# Mutating an antibody against a SnoaL-like domain protein

The target is a SnoaL-like domain protein from Rhodobacterales, and the binder is an antibody Fv.

Target: MTTERARRVEWMAKEHAAAWSEGASQKIAELFAEHGTISVNGGEPHVGRAAIGENAKELLATFPGLVVHCRETRHAGDRAVFIWTLEGNHAETGNFVSLAGWHEWELNDDMQVKRCCGFFDAGDLERQIKGK

Starting design: VH: QVQLVQSGAEVKKPGASVKVSCKASGYDFTRNYMHWVRQAPGQGLEWMGETYTGTGAATYNEKFKGKATMTRDTSTSTAYMELSSLRSEDTAVYYCTIFMRFTDGASYWGQGTLVTVSS VL: DIVMTQTPLSLSVTPGQPASISCRSSQSSQFLGVFDELEWYLQKPGQSPKLLIYKASDRASGVPDRFSGSGSGTDFTLKISRVEAEDVGVYYCFQYKASSSTFGQGTKLEIK

This is the structural model for those sequences.
Amino acid sequence: MTTERARRVEWMAKEHAAAWSEGASQKIAELFAEHGTISVNGGEPHVGRAAIGENAKELLATFPGLVVHCRETRHAGDRAVFIWTLEGNHAETGNFVSLAGWHEWELNDDMQVKRCCGFFDAGDLERQIKGK
Amino acid sequence: QVQLVQSGAEVKKPGASVKVSCKASGYDFTRNYMHWVRQAPGQGLEWMGETYTGTGAATYNEKFKGKATMTRDTSTSTAYMELSSLRSEDTAVYYCTIFMRFTDGASYWGQGTLVTVSS
Amino acid sequence: DIVMTQTPLSLSVTPGQPASISCRSSQSSQFLGVFDELEWYLQKPGQSPKLLIYKASDRASGVPDRFSGSGSGTDFTLKISRVEAEDVGVYYCFQYKASSSTFGQGTKLEIK
């Protein structure tokens, strides 16, 4: 049985994946609240839409033409999980990469992400970039 | 071995345009970003912009938007940087460069092209 | 725009003594929470710039181990454990970003 909130979370995740696949860094940042944050693999958070958009542009430039798929979503109250896959070719090495990972979202009352933690295997990404 | 060879020095009058070439060899030219950097006499390095040579997509330092045009020709493995509406302040050495951080842990620079704009 | 501030702008060092150069960015250099998009270059007199350090701390190919980089986020340091005569030149930090990349102002290193 799907609730209204579950449908909204799934729609948000699919739109976000599409924004990544379109290379639309402004749309990527618009998922977030104005002062929302994203941290990746426990690193330093990017604070605010401008910083989040710049972080997105960096990944898009590193993997020209990357594609992100929404695989699953889950939610409980104001928390959600967005399970994704990402694939593309590295700009310098040309090697194909294929990653699986997830985002943990905290949502505000307007259904914007106020805090995101992203996770994936960074060592595996570097091995794939180098072709090993 | 990776090599970047630039066109020769140029002398221009204010208001003219200049097009500097950078011929690349020793790697797959359609991969990586070609960067352009200038250095006015006695001054520091200034990043001007870059082109992803696989698609021709260019990103410019805001200071040079509308003034610089960065292109490439994949059939000759040559990148170009054109600077329009030249002023005496545009007198500088212009470098092309690529970075091979994951391949070599190195950067490769052209020899530099002196552009002199005399008032 | 990103502002890169180097200190000092000029440094005069007795051969064999250490040197330290600082670089501060107005914007974090982190990529994916795993490394910093921050580099150090040396431009010797009359030459093109040469990469010394990438990813804030990795020495470029052929660079002596007396050169080391450290720091993360917005604050970075280049150290030379024992300065040699061949180290004379101008040192630049460089932050690369997809929308804008920026050099610091440069630090001129001279031998006393």

All structures and binding outcomes here are computed, not measured. H: and L: mark the antibody's heavy and light chains, each numbered sequentially; target residues have no prefix.

At the start, CDR-H3 grips the loop around E92, while H:Y33 and H:Y52 rest against A61, P64 and A91. CDR-L1 and CDR-L3 lie along the helix carrying E54 and E58, and L:K55 forms a salt bridge with E126. Each variant is compared with its parent, the best design so far.

## H:R31I, H:Y52D and L:G33N

Is this variant's predicted binding better, worse or tied?

Result: Tied, and the parent stays. In CDR-H1, isoleucine touches G94 as arginine did. In CDR-H2, the short aspartate gives up tyrosine's packing on P64 and A91. In CDR-L1, asparagine adds a hydrogen bond to the N41 backbone. Gains and losses may cancel.

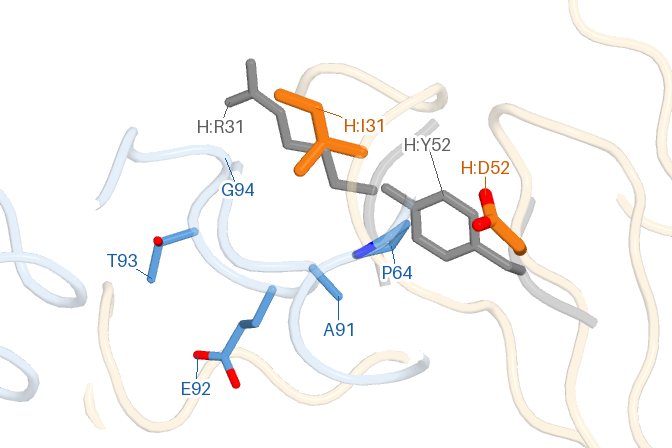
H:R31I and H:Y52D near P64, A91 and G94, with old side chains gray, new ones orange and target residues blue. In every panel, a dashed line is a polar contact in that particular model; some don't hold up in repeat predictions, and the text doesn't count them.

## H:Y33F, H:T103Y and L:V34H

True or false: these mutations cost predicted binding.

Result: True, by a wide margin. Without its hydroxyl, CDR-H1's H:F33 cannot hydrogen-bond to the A61 backbone. In CDR-H3, H:Y103 leans on T93 but loses threonine's hydrogen bonds to E92. These losses probably outweigh the new bond from CDR-L1's L:H34 to E126.

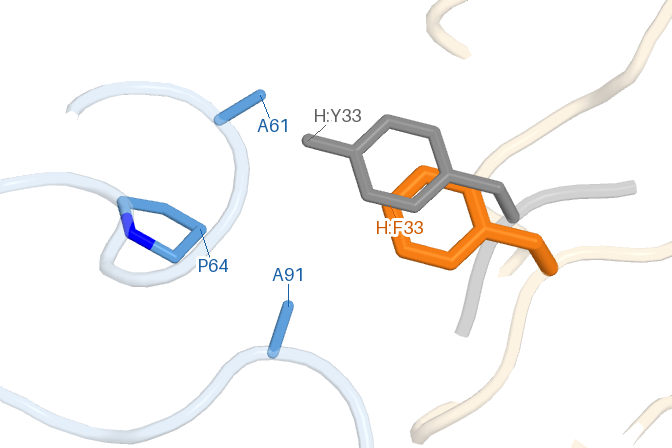
H:Y33F beside A61, P64 and A91.

## H:Y33D, L:Q30A and L:S99F

Is this variant expected to bind worse?

Result: Yes, far worse. The original side chains hydrogen-bond to A61, E44 and E54, from CDR-H1, CDR-L1 and CDR-L3 respectively. Removing all three may be too much, but the variant has no reliable pose to show the cause.

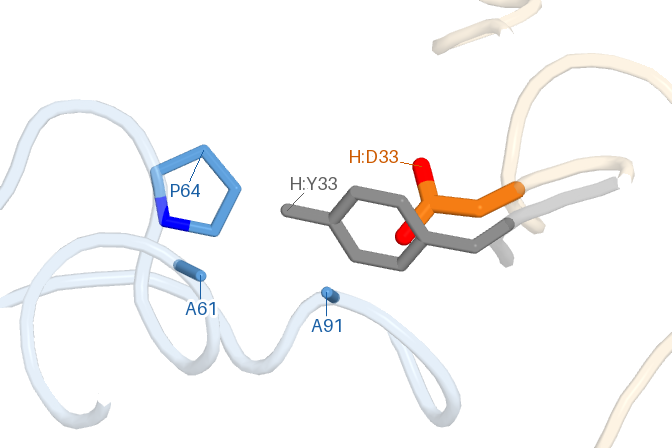
H:Y33D near A61, P64 and A91, overlaid on the parent's pose.

## H:N32G, H:Y33H and L:V34I

Is this variant a stronger predicted binder than the parent?

Result: Yes, stronger, and it becomes the parent. In CDR-H1, asparagine only grazes the target, whereas H:G32 makes a backbone-to-backbone hydrogen bond with A91, perhaps helped by glycine's flexibility. H:H33 keeps a ring against A61, though without tyrosine's hydrogen bond. The larger L:I34 reaches F120 as well as A122. No single mutation can take the credit.

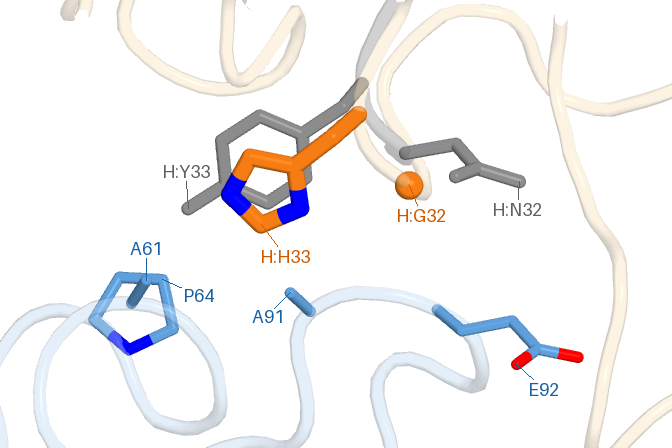
H:N32G and H:Y33H beside A61, A91 and E92.

## H:R31F and L:S99N

Is this variant predicted to bind more strongly?

Result: No, it appears weaker. In this parent, H:R31 lies against E92 and T93 and hydrogen-bonds to the T93 backbone. Phenylalanine has no side-chain donor and touches only G94. L:N99 keeps serine's bond to E54, but neighboring L:S100 loses its own.

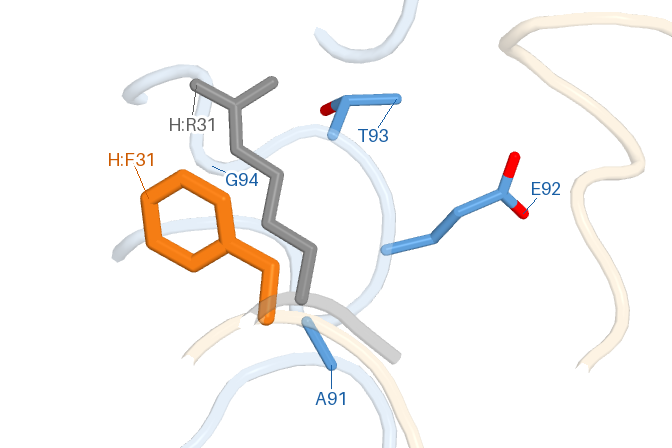
H:R31F beside E92, T93 and G94.

## H:G32N and L:G33Y

What is the predicted verdict on this pair?

Result: Detrimental. The restored asparagine keeps the A91 backbone bond, so that bond does not require glycine. L:Y33 rests on V40 and G43, which glycine only brushes, but L:Q30 loses its bond to E44. The bulky ring may displace CDR-L1.

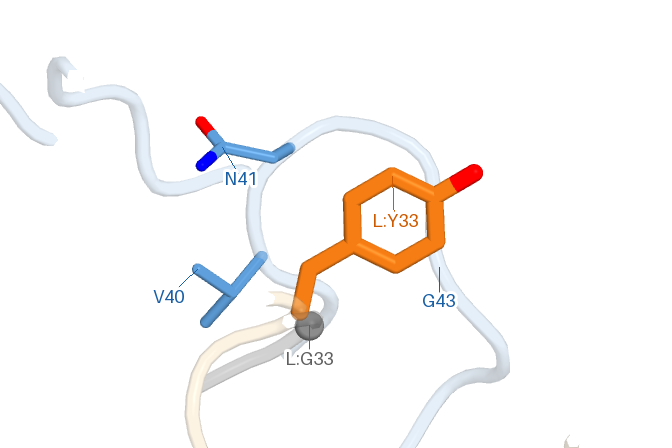
L:G33Y beside V40, N41 and G43.

## H:H33K, L:E37L and L:Y96K

Better, worse or tied: how is this variant expected to bind?

Result: Worse. CDR-L3's L:K96 turns tyrosine's packing on E58 into a salt bridge, and CDR-L1's L:L37 removes a negative charge beside E58. Yet neither L:L37 nor H:K33 holds a steady contact, giving up packing on E58 and A61. Favorable charges apparently cannot make up for this.

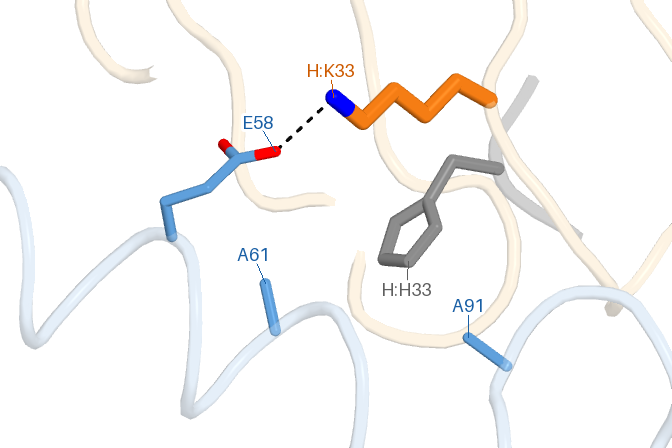
H:H33K near E58, A61 and A91.

## L:F31K and L:E37H

True or false: this pair lowers predicted binding.

Result: True, and greatly. In CDR-L1, the L:F31 ring spans E58, L59 and T62, whereas lysine touches only E58. L:H37 removes a like charge but hardly reaches E58. This stretch of helix seems to favor a broad nonpolar partner over an opposite charge.

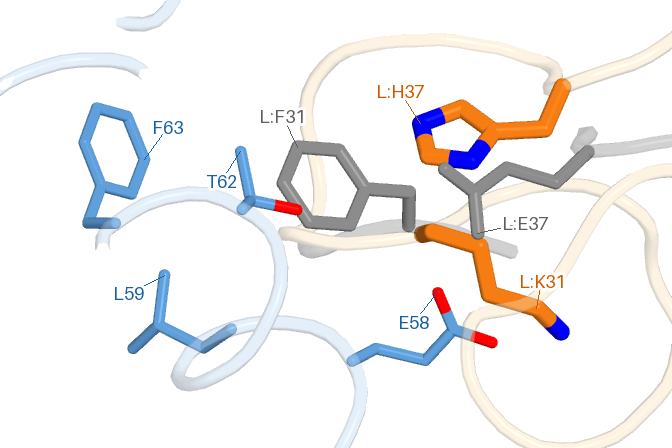
L:F31K and L:E37H beside E58, L59 and T62.

## L:Q30F, L:G33E and L:S99G

Should this variant bind worse, according to the prediction?

Result: Yes, worse. L:F30 forfeits glutamine's bond to the E44 backbone, and L:G99 forfeits serine's bond to E54. L:E33 gains contact with V40, but a charge is probably a poor match for valine. L:L32 and L:I34 also leave F120.

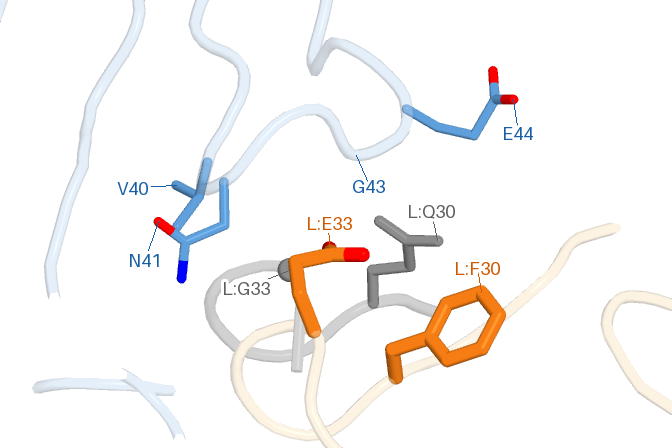
L:Q30F and L:G33E near V40, G43 and E44.

## L:Q30D and L:S100K

Does this variant model as a stronger binder than the parent?

Result: Yes, stronger, and both mutations carry forward. L:D30 gives up glutamine's bond to E44, but packs against G43 and E44 and bonds to H46 through its backbone. L:S28 now bonds to the E44 backbone and L:L32 to N41, suggesting that CDR-L1 settles more closely. In CDR-L3, L:K100 trades serine's hydrogen bond to E54 for packing, and its charge may suit that acidic helix.

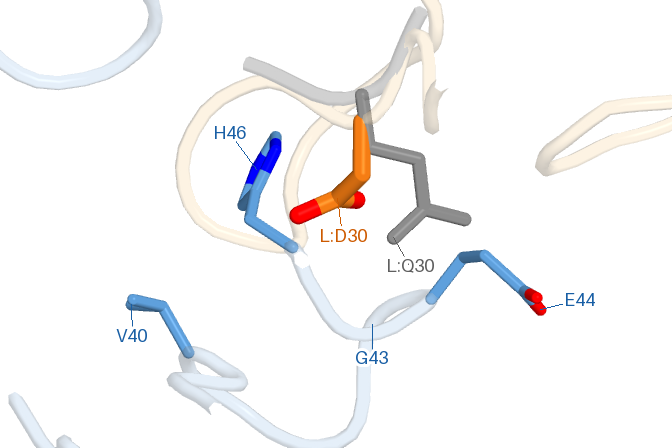
L:Q30D beside G43, E44 and H46.

## H:Y52F, L:F31V and L:G33A

Is stronger binding predicted for this variant?

Result: No, it appears much weaker. H:F52 preserves the packing on P64 and A91. L:V31, however, loses L59 and T62, so being nonpolar seems insufficient without the ring's reach. L:A33 gains V40, while L:S28 comes away from E44 and H46.

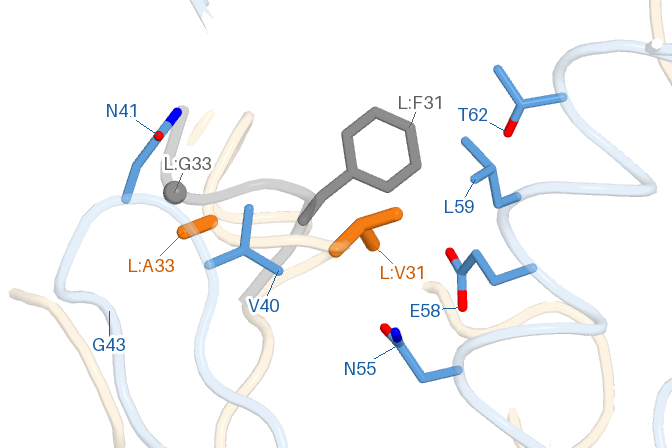
L:F31V and L:G33A near V40, E58, L59 and T62.

## H:M100R and L:S99D

What verdict does the prediction give these mutations?

Result: Strongly detrimental. In the parent, CDR-H3's H:M100 rests on E92 and L:S99 hydrogen-bonds to E54. Aspartate might repel E54 and arginine might crowd CDR-H3, but with no dependable pose these remain guesses.

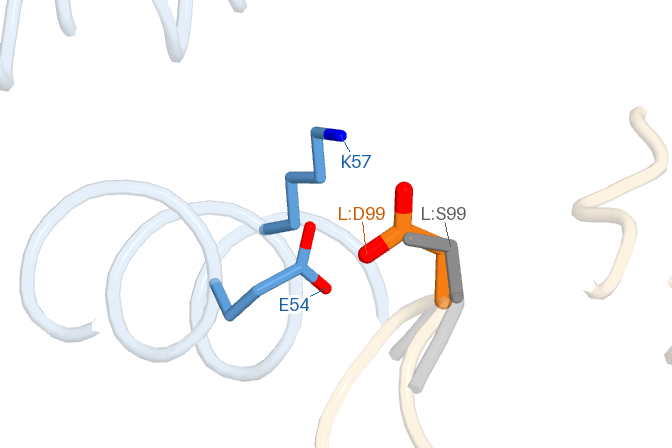
L:S99D near E54 and K57, overlaid on the parent's pose.

## H:G32L and L:K97R

Which tag fits the predicted binding: better, worse or tie?

Result: Worse, by far. H:L32 touches E92 but loses the A91 backbone bond. In CDR-L3, L:K97 bonds to H46 and packs on E54, whereas arginine only skims both. The charge is unchanged, so shape probably matters here.

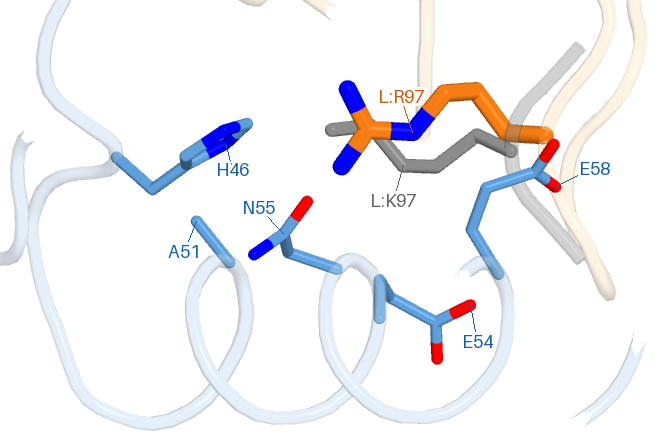
L:K97R near H46, E54 and E58.

## H:G32N, H:F102L and L:F31L

True or false: some predicted binding is lost with these mutations.

Result: True, a great deal. In CDR-H3, leucine keeps E92 but loses phenylalanine's reach to H90, I129 and K130. L:L31 scarcely touches the helix, and this time H:N32 lacks the A91 bond. Leucine appears too small to replace the rings.

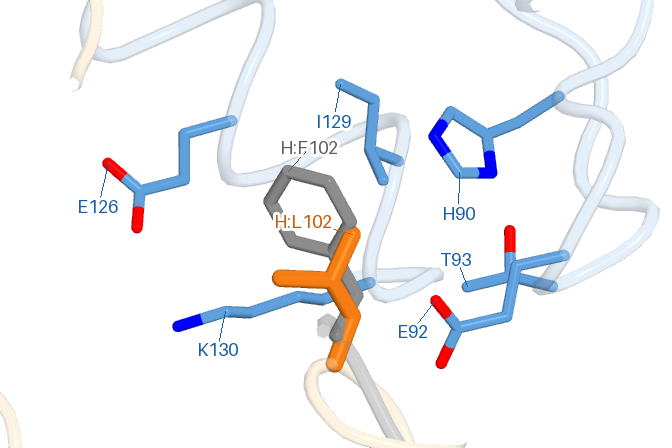
H:F102L beside H90, E92, I129 and K130.

## H:F102Y and L:Y96K

Is worse binding expected of this variant?

Result: No, better, and both mutations are kept. H:Y102 retains all of phenylalanine's contacts and adds T93. L:K96 replaces a glancing tyrosine contact with packing and a salt bridge to E58. That bridge also forms alongside H:H33K and L:E37L, which suggests the earlier loss comes from those companions.

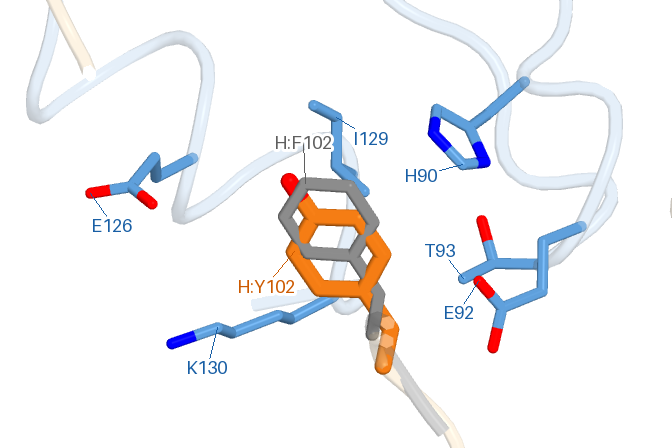
H:F102Y beside H90, E92, T93 and I129.

## What the target wants from a binder

The best design carries H:N32G, H:Y33H, H:F102Y, L:Q30D, L:V34I, L:Y96K and L:S100K. It is predicted to bind far better than the start, with a confidently modelled interface.

Final design: VH: QVQLVQSGAEVKKPGASVKVSCKASGYDFTRGHMHWVRQAPGQGLEWMGETYTGTGAATYNEKFKGKATMTRDTSTSTAYMELSSLRSEDTAVYYCTIFMRYTDGASYWGQGTLVTVSS VL: DIVMTQTPLSLSVTPGQPASISCRSSQSSDFLGIFDELEWYLQKPGQSPKLLIYKASDRASGVPDRFSGSGSGTDFTLKISRVEAEDVGVYYCFQKKASKSTFGQGTKLEIK

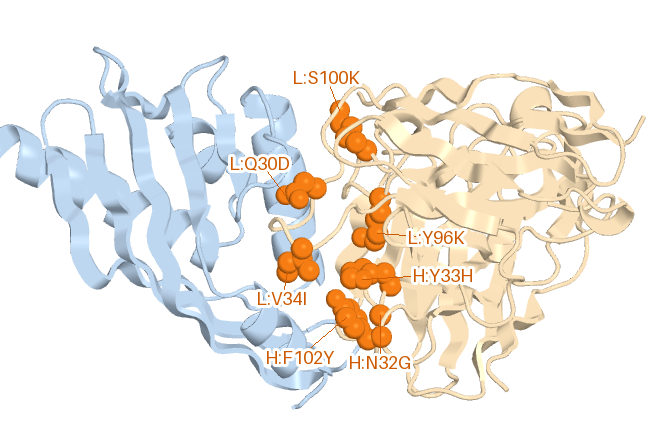
The final complex, with the target pale blue, the binder pale orange and side chains that differ from the start as orange spheres.

Because the mutations come in groups, each preference is an inference. The predictions favor aromatic rings at L:31, across E58, L59 and T62, and at H:102, between H90 and I129. H:33 suits a polar ring: like the starting tyrosine, the final histidine hydrogen-bonds to the A61 backbone. Around A91 to T93, they favor arginine at H:31, glycine at H:32 and threonine at H:103.

Along the acidic helix, they favor lysines at L:96, L:97 and L:100, with serine at L:99 bonding to E54. CDR-L1 fares best with aspartate at L:30, glycine at L:33 and nonpolar side chains at L:32 and L:34.

The predictions argue against replacing the rings at L:31, H:33 and H:102 with non-aromatic side chains, adding bulk at H:32, or giving up the hydrogen bonds to E54 and E92 made by L:S99 and H:T103.